Interviewer: What is the target, and where does the binder sit?

Designer: The target is the transcriptional regulatory protein DegU from Rhodobacterales, possibly just part of it. The binder, a 67-residue three-helix minibinder, sits against two mostly helical surfaces, where methionines and other nonpolar side chains lie among charged ones. All structures, and all verdicts on whether binding rises, falls or holds, are computed rather than measured.

Interviewer: The target sequence is: MNNSKPEVLRVLIADDHAMILEMFKQFLSALPDFEALTAPDLDAALAQIDSAGPFDLVLVDLDMPGMDGIAGLSKAIDRNGGKPVGILTSNPTPHVVSETLSMGGAGIVLKTESLKNLTNEIRFMAAGGRYVPVELIDRQRVKTRENTGASLSEREMTVLALLAEGKPNREIGTDLGLAEATVKMHVKSICSKLGANNRTQAVIVARDNGIF

The starting binder is: PSPEDMLDDFAQSLIKLALSGAKDVDVITDFLEALERVEENIENFSDPLRELFKNYMKIFEKFVDSL

This is the structural model for those sequences.
Amino acid sequence: MNNSKPEVLRVLIADDHAMILEMFKQFLSALPDFEALTAPDLDAALAQIDSAGPFDLVLVDLDMPGMDGIAGLSKAIDRNGGKPVGILTSNPTPHVVSETLSMGGAGIVLKTESLKNLTNEIRFMAAGGRYVPVELIDRQRVKTRENTGASLSEREMTVLALLAEGKPNREIGTDLGLAEATVKMHVKSICSKLGANNRTQAVIVARDNGIF
Amino acid sequence: PSPEDMLDDFAQSLIKLALSGAKDVDVITDFLEALERVEENIENFSDPLRELFKNYMKIFEKFVDSL
């Protein structure tokens, strides 16, 4: 009989987006009650189940190599020794929900879900629960997106001014105390909002529109 | 919002940024706002939260390099 020691949930997450896997692994590894393994495609996931499984939960992405749509879910379910397998996705549909549940899948997890909620969803499914995101259940809710004007923020105006001085991204980062990657994202946002293809054109458009 | 909430919002926004390929200005805007909130409040973060933020920033930098 196990005593009060914390049990570690062993989770396999399979997705062909390396960044997403690394984000989930970093987050789960920071928690004492999770052990996270990752796989880049279905074949690798199946091999991990064979060598290190069964897992307390397996999450598989719909769009990764080898899945053949939802059919790959069936393969992972068969392999995980009767333990739960669910879908990880960014764009769920009612069809995916229906098929996942009919195959005996543990549910649907959104890639865009908050990481705090992800741990609760994993614990729920690992305990035998079936999880479906609320927005997939309530199809009659219509959220009107607010018209967001493509106006520049104060930080973007500051970055734009430095672009107009001819400063490269690294120098802008030094001046503002920002990582160069952050400056690159600001420039990308500025260009998109101004309808410009590059930083030089963004400065020209801004001048022509009287921004400075 | 707590330091944990700010970092969670940042991580969620980074995942959305990656999924969009940094091609959606609303997603970029949300990411930059979430990042700014963390940076403005970083002195209130515990050492474990600061370390997690540093790891997320390394991931973000790799993402930008891949564009």

What does the binder mutation P1Q do?

Designer: P1, at the tip of the chain, has no stable contact with the target. The candidate scores level with the start. Glutamine finds no partner either, and the starting design stays.

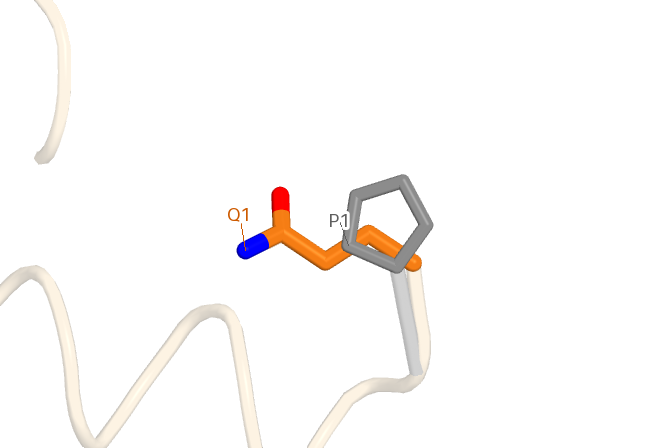
P1Q, with the old side chain gray and the new one orange; target residues, blue in close-ups, are too distant to appear here. Dashes in these pictures mark polar contacts in a single prediction; the text follows the consensus of the predictions, so the two can differ.

Interviewer: And D8L, in helix 1?

Designer: D8 rests against the target's S114 and K116 and hydrogen-bonds to the backbone of its L115 and K116. Predicted binding is about the same, so D8 stays. Leucine cannot make those bonds but lies against the target's F27, L115 and K116, so nonpolar contact may offset their loss.

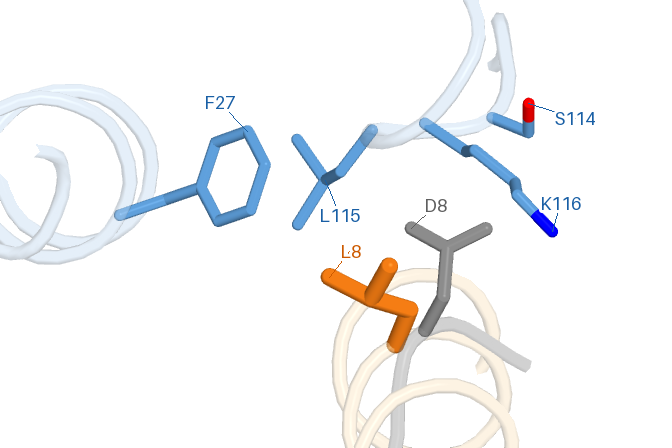
D8L beside the target's F27, S114, L115 and K116.

Interviewer: What about K16T, F31W and I59Y together?

Designer: K16 touches the target's T112, F31 grazes its M185, and I59, in helix 3, meets its M19, E22 and M23. This candidate is predicted to bind worse and is dropped. The new residues keep those partners, and Y59 adds a hydrogen bond to the target's Q26, but the binder's F63 loses the target's M19. Tyrosine may crowd its neighbor, though any of the mutations could be responsible.

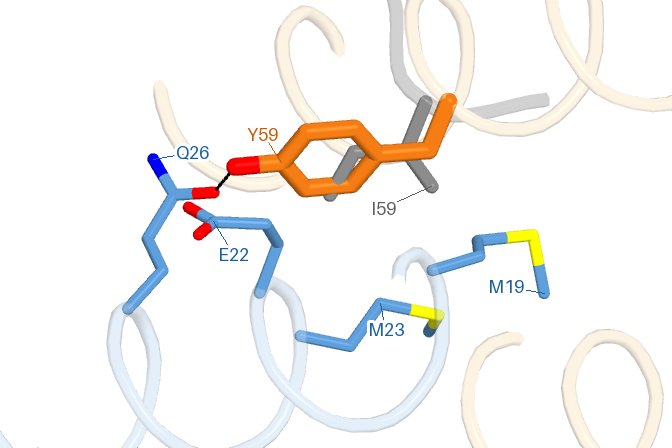
I59Y with the target's M19, E22, M23 and Q26.

Interviewer: How does A18I fare?

Designer: A18, in helix 1, touches the target's M19. The candidate scores above the start and becomes the best design so far. Isoleucine reaches the target's I20, while the binder's D8 gains a hydrogen bond to the target's S114 and the binder's D26 meets the target's R145. The larger branched side chain probably fills nonpolar space that alanine leaves open.

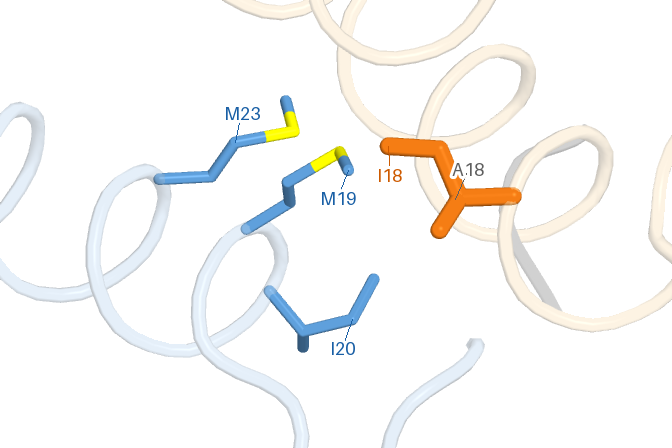
A18I among the target's M19, I20 and M23.

Interviewer: What happens on adding A22G and L52F?

Designer: A22, in a loop, contacts the target's M185 and K188, and L52, in helix 3, its Q26 and F27. The pair is predicted to bind better, and both mutations carry forward. G22 only brushes the target's K188, while F52 lies against its F27. The binder's Y56 gains the target's L115 and a hydrogen bond to its M23 backbone, although the binder's N55 lets go of the target's Q26. Aromatic pairing or a freer loop could explain the gain.

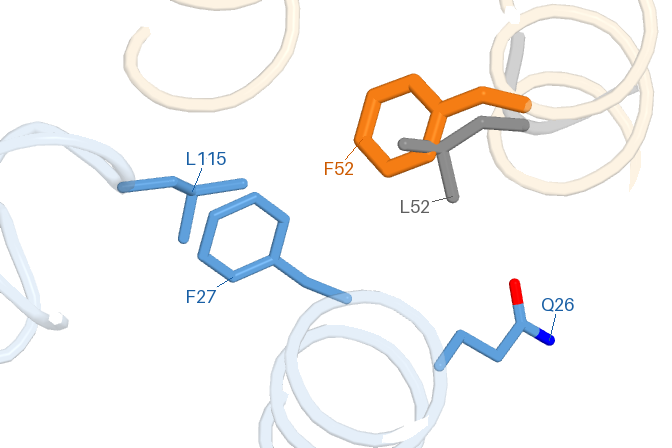
L52F near the target's Q26, F27 and L115.

Interviewer: And D26E?

Designer: D26, in helix 2, leans on the target's R145. The prediction hardly moves, so the mutation is not kept. Glutamate offers the same charge to the same arginine, and its extra length seems to add little.

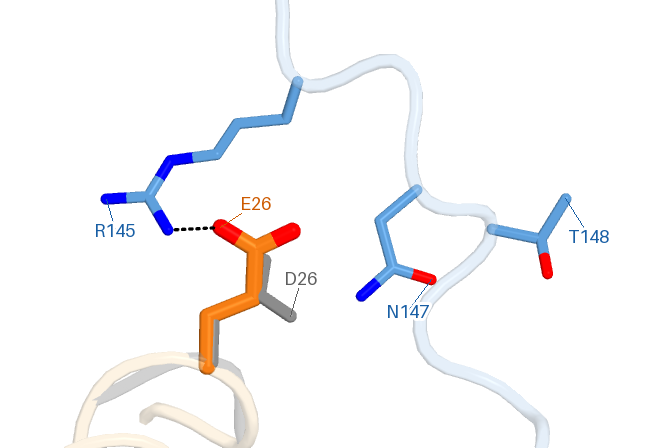
D26E with the target's R145, N147 and T148.

Interviewer: What about L35Y with I59D?

Designer: L35, in helix 2, touches the target's T182, and I59 still covers its M19, E22 and M23. This candidate scores below the best design so far. Y35 keeps its partner and adds the target's L178, but D59 only skims the surface. A short, charged aspartate probably suits neither the target's methionines nor its acidic E22, though the tyrosine may share the blame.

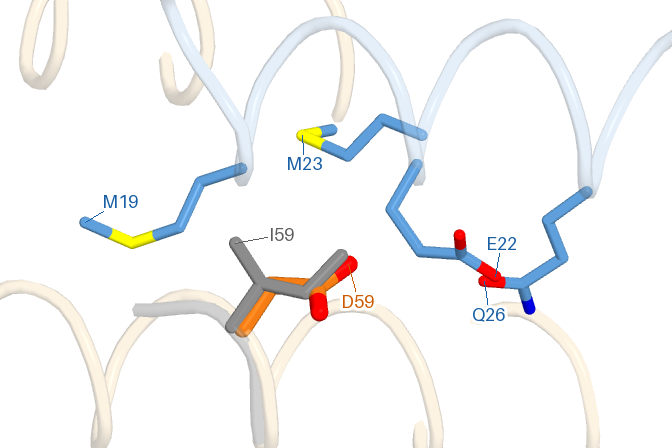
I59D beside the target's M19, E22, M23 and Q26.

Interviewer: How about D8N, L19P and L32Y?

Designer: D8 bonds to the target's backbone at L115 and K116. L19 contacts the target's H17, I20 and K111, and L32 its M185 and H186. The candidate is predicted to bind far worse. It cannot be placed reliably on the target, so its contacts are unknown. Proline may distort helix 1, tyrosine may be too bulky, and asparagine loses a charge that suits backbone amides.

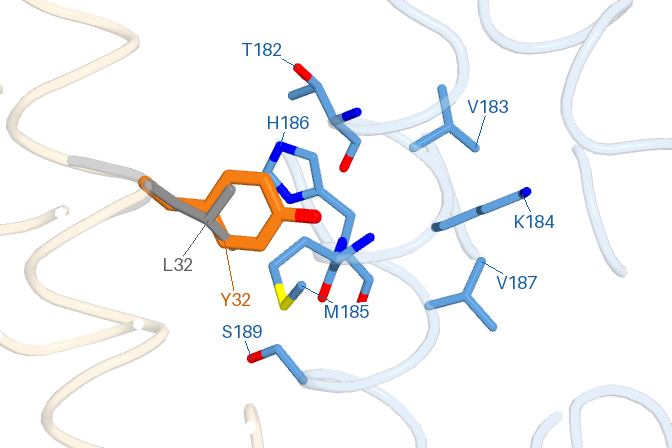
L32Y laid onto the earlier design's pose, with target residues including T182, M185, H186 and S189.

Interviewer: And E39I with Y56R?

Designer: E39, in helix 2, just reaches the target's L178. Y56 lies against the target's M23 and L115 and hydrogen-bonds to that methionine's backbone. The pair scores far below the best design so far, and no dependable binding arrangement emerges. I suspect the arginine, which brings charge to a nonpolar patch, but its effect is not isolated.

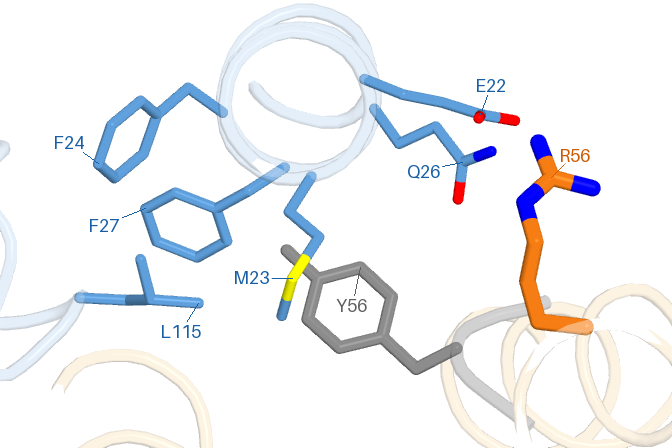
Y56R overlaid on the earlier design's pose, with target residues including M23, F27 and L115.

Interviewer: What does V64K do?

Designer: V64, late in helix 3, touches the target's A181 and K184. The result is roughly a tie, and valine stays. Lysine holds no lasting contact, and the binder shifts, losing some helix 2 contacts with the target's K188, S192 and K193. The contacts don't explain why that costs so little.

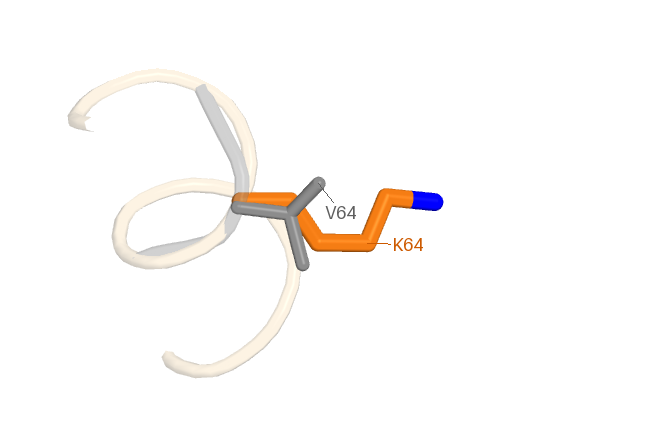
V64K with the old binder laid onto the new pose and no target residue near enough to draw.

Interviewer: And E61M, on the same helix?

Designer: E61 grazes the target's A179 and A181. Predicted binding is essentially unchanged, so E61 remains. Methionine makes the same glancing contact, probably too little for its chemistry to matter.

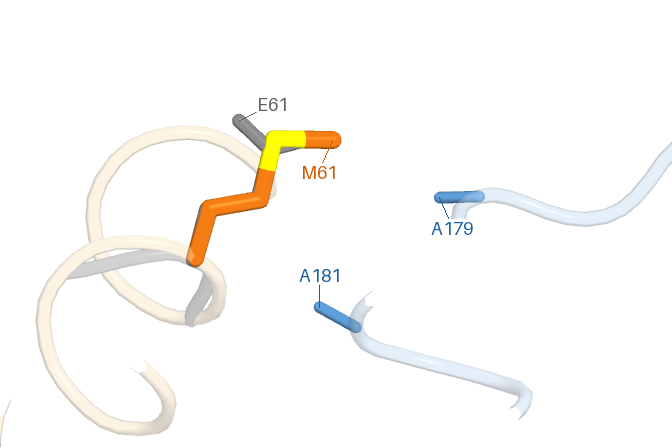
E61M near the target's A179 and A181.

Interviewer: What about L7I, I15M and D26E together?

Designer: In helix 1, L7 has no regular target partner, while I15 sits against the target's I20, M23 and F24. D26 touches the target's R145. This candidate is predicted to bind better and becomes the best design so far, with all three mutations. I7 stays off the interface, E26 leaves the arginine, and M15 keeps isoleucine's partners. The binder's D8 and F52 now press against the target's L115. Flexible methionine may fit its patch more comfortably, and D26E alone makes little difference, but no single mutation can take the credit.

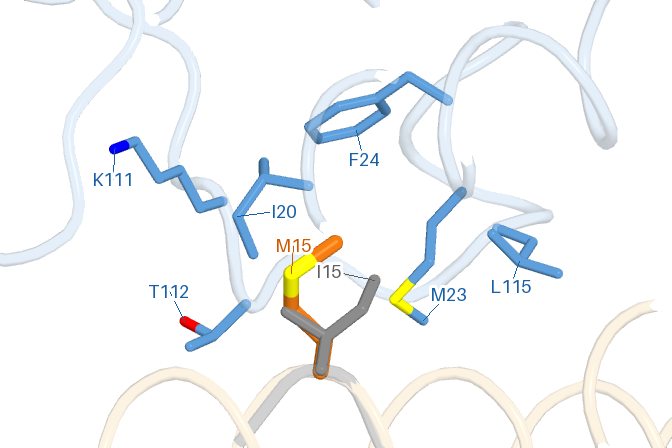
I15M among target residues including I20, M23, F24 and L115.

Interviewer: How do A11W and V25A fare?

Designer: A11, in helix 1, touches the target's L115, and V25, in helix 2, its S192 and K193. The candidate scores on a par with the best design so far and is not kept. Tryptophan spreads over the target's M23, F24 and L115, while alanine scarcely reaches its S192. A gain and a loss might cancel, or neither may matter much.

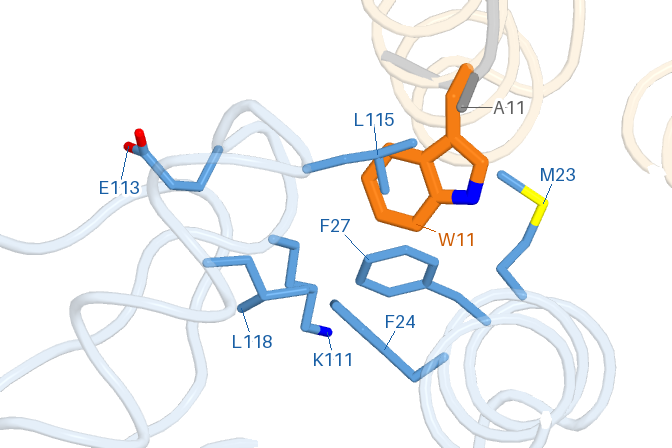
A11W with target residues including M23, F24, F27 and L115.

Interviewer: And L14E, I59L and F63I?

Designer: L14 contacts the target's M23, I59 its E22 and M23, and F63 its M19. This combination is predicted to bind far worse. The new residues retain those partners, but the binder's K62 loses its salt bridge to the target's E22, and the binder's I18 and F60 lose the target's M19 and T182, respectively. Burying glutamate against a methionine is a likely cost, although the helix 3 mutations may contribute.

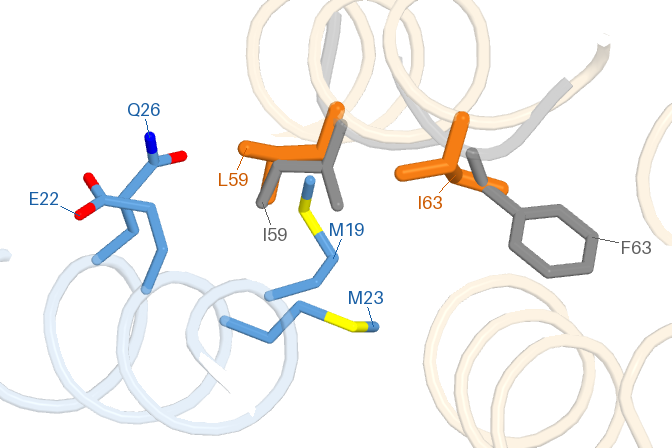
I59L and F63I beside the target's M19, E22, M23 and Q26.

Interviewer: What does I28K do?

Designer: I28, in helix 2, rests on the target's M185 and K188. The candidate scores far below the best design so far and has no trustworthy placement on the target. Lysine probably spoils the nonpolar fit against the methionine while bringing positive charge close to another lysine.

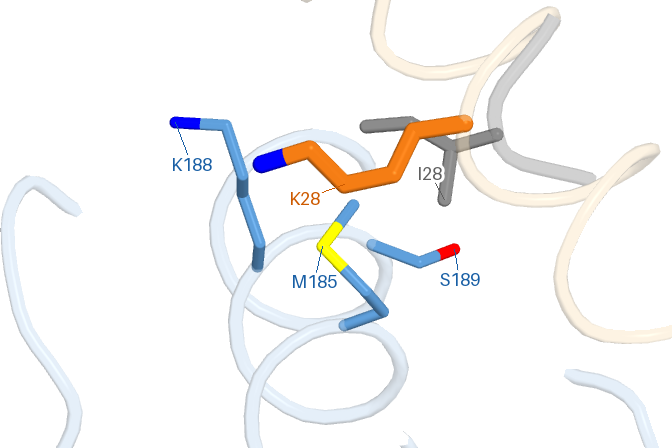
I28K laid onto the earlier design's pose, with the target's M185, K188 and S189.

Interviewer: What about A11W by itself?

Designer: A11 again starts against the target's L115. Predicted binding stays about level, and alanine is retained. Tryptophan once more adds the target's M23 and F24, so broader contact need not help. This also suggests that V25A is not masking a benefit in the earlier pair.

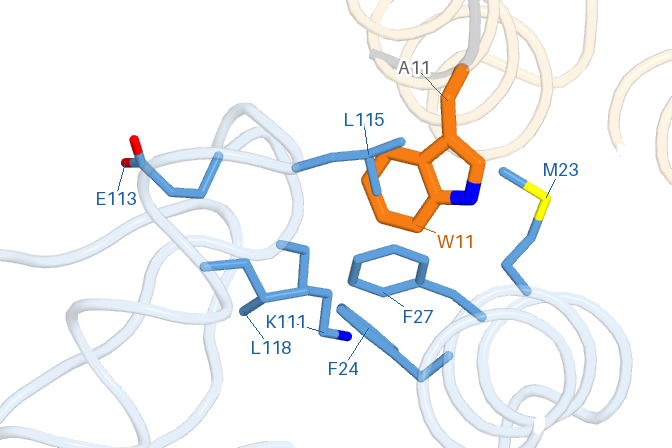
A11W near target residues including M23, F24, L115 and L118.

Interviewer: And T29S with R37N?

Designer: Both are in helix 2, where T29 lightly touches the target's S189 and K193 and R37 has no consistent target contact. The candidate scores about even with the best design so far, and neither mutation is kept. S29 hydrogen-bonds to the target's K193, while N37 finds no partner. An exposed bond like that may gain little over bonding to water.

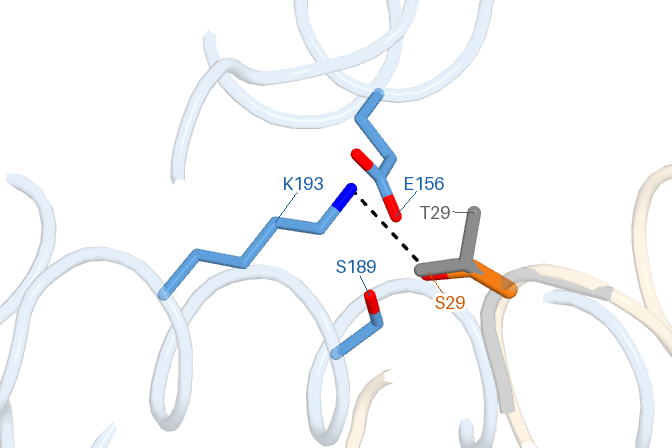
T29S with the target's E156, S189 and K193.

Interviewer: Which design is best overall?

Designer: The one carrying L7I, I15M, A18I, A22G, D26E and L52F. It is predicted to bind far better than the start, with a confidently modelled interface. Its sequence is: PSPEDMIDDFAQSLMKLILSGGKDVEVITDFLEALERVEENIENFSDPLREFFKNYMKIFEKFVDSL

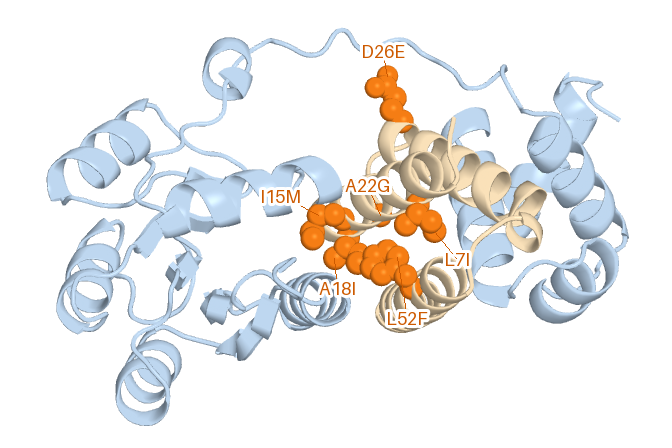
The final complex, with the target pale blue, the binder pale orange and side chains that differ from the start as orange spheres.

Interviewer: So what does this target want from a binder?

Designer: The predictions favor nonpolar side chains on both surfaces. On one, the binder's L14, M15, I18, L19, F52, Y56, I59 and F63 cover the target's M19, I20, M23, F24, F27 and L115. Isoleucine in place of alanine at binder position 18 is the only gain shown on its own. Methionine at 15, glycine at 22 and phenylalanine at 52 are favored as parts of combinations. On the other surface, the binder's L17, I28, L32 and F60 surround the target's M185.

Polar contacts line the edges. The binder's D5, E36 and K62 form salt bridges with the target's K116, R155 and E22, and the binder's D8, Q12 and Y56 hydrogen-bond to the target's backbone, though leucine is tolerated in place of D8.

The predictions argue against charge in the nonpolar contacts, most clearly lysine at binder position 28, with weaker evidence from combinations at 14, 56 and 59. Isoleucine is the safer choice at 59, since every candidate replacing it scores lower, always alongside other mutations. Proline at 19 and tyrosine at 32 remain suspect, while extra bulk at 11 and the substitutions at 1, 29, 37, 61 and 64 bring no predicted benefit.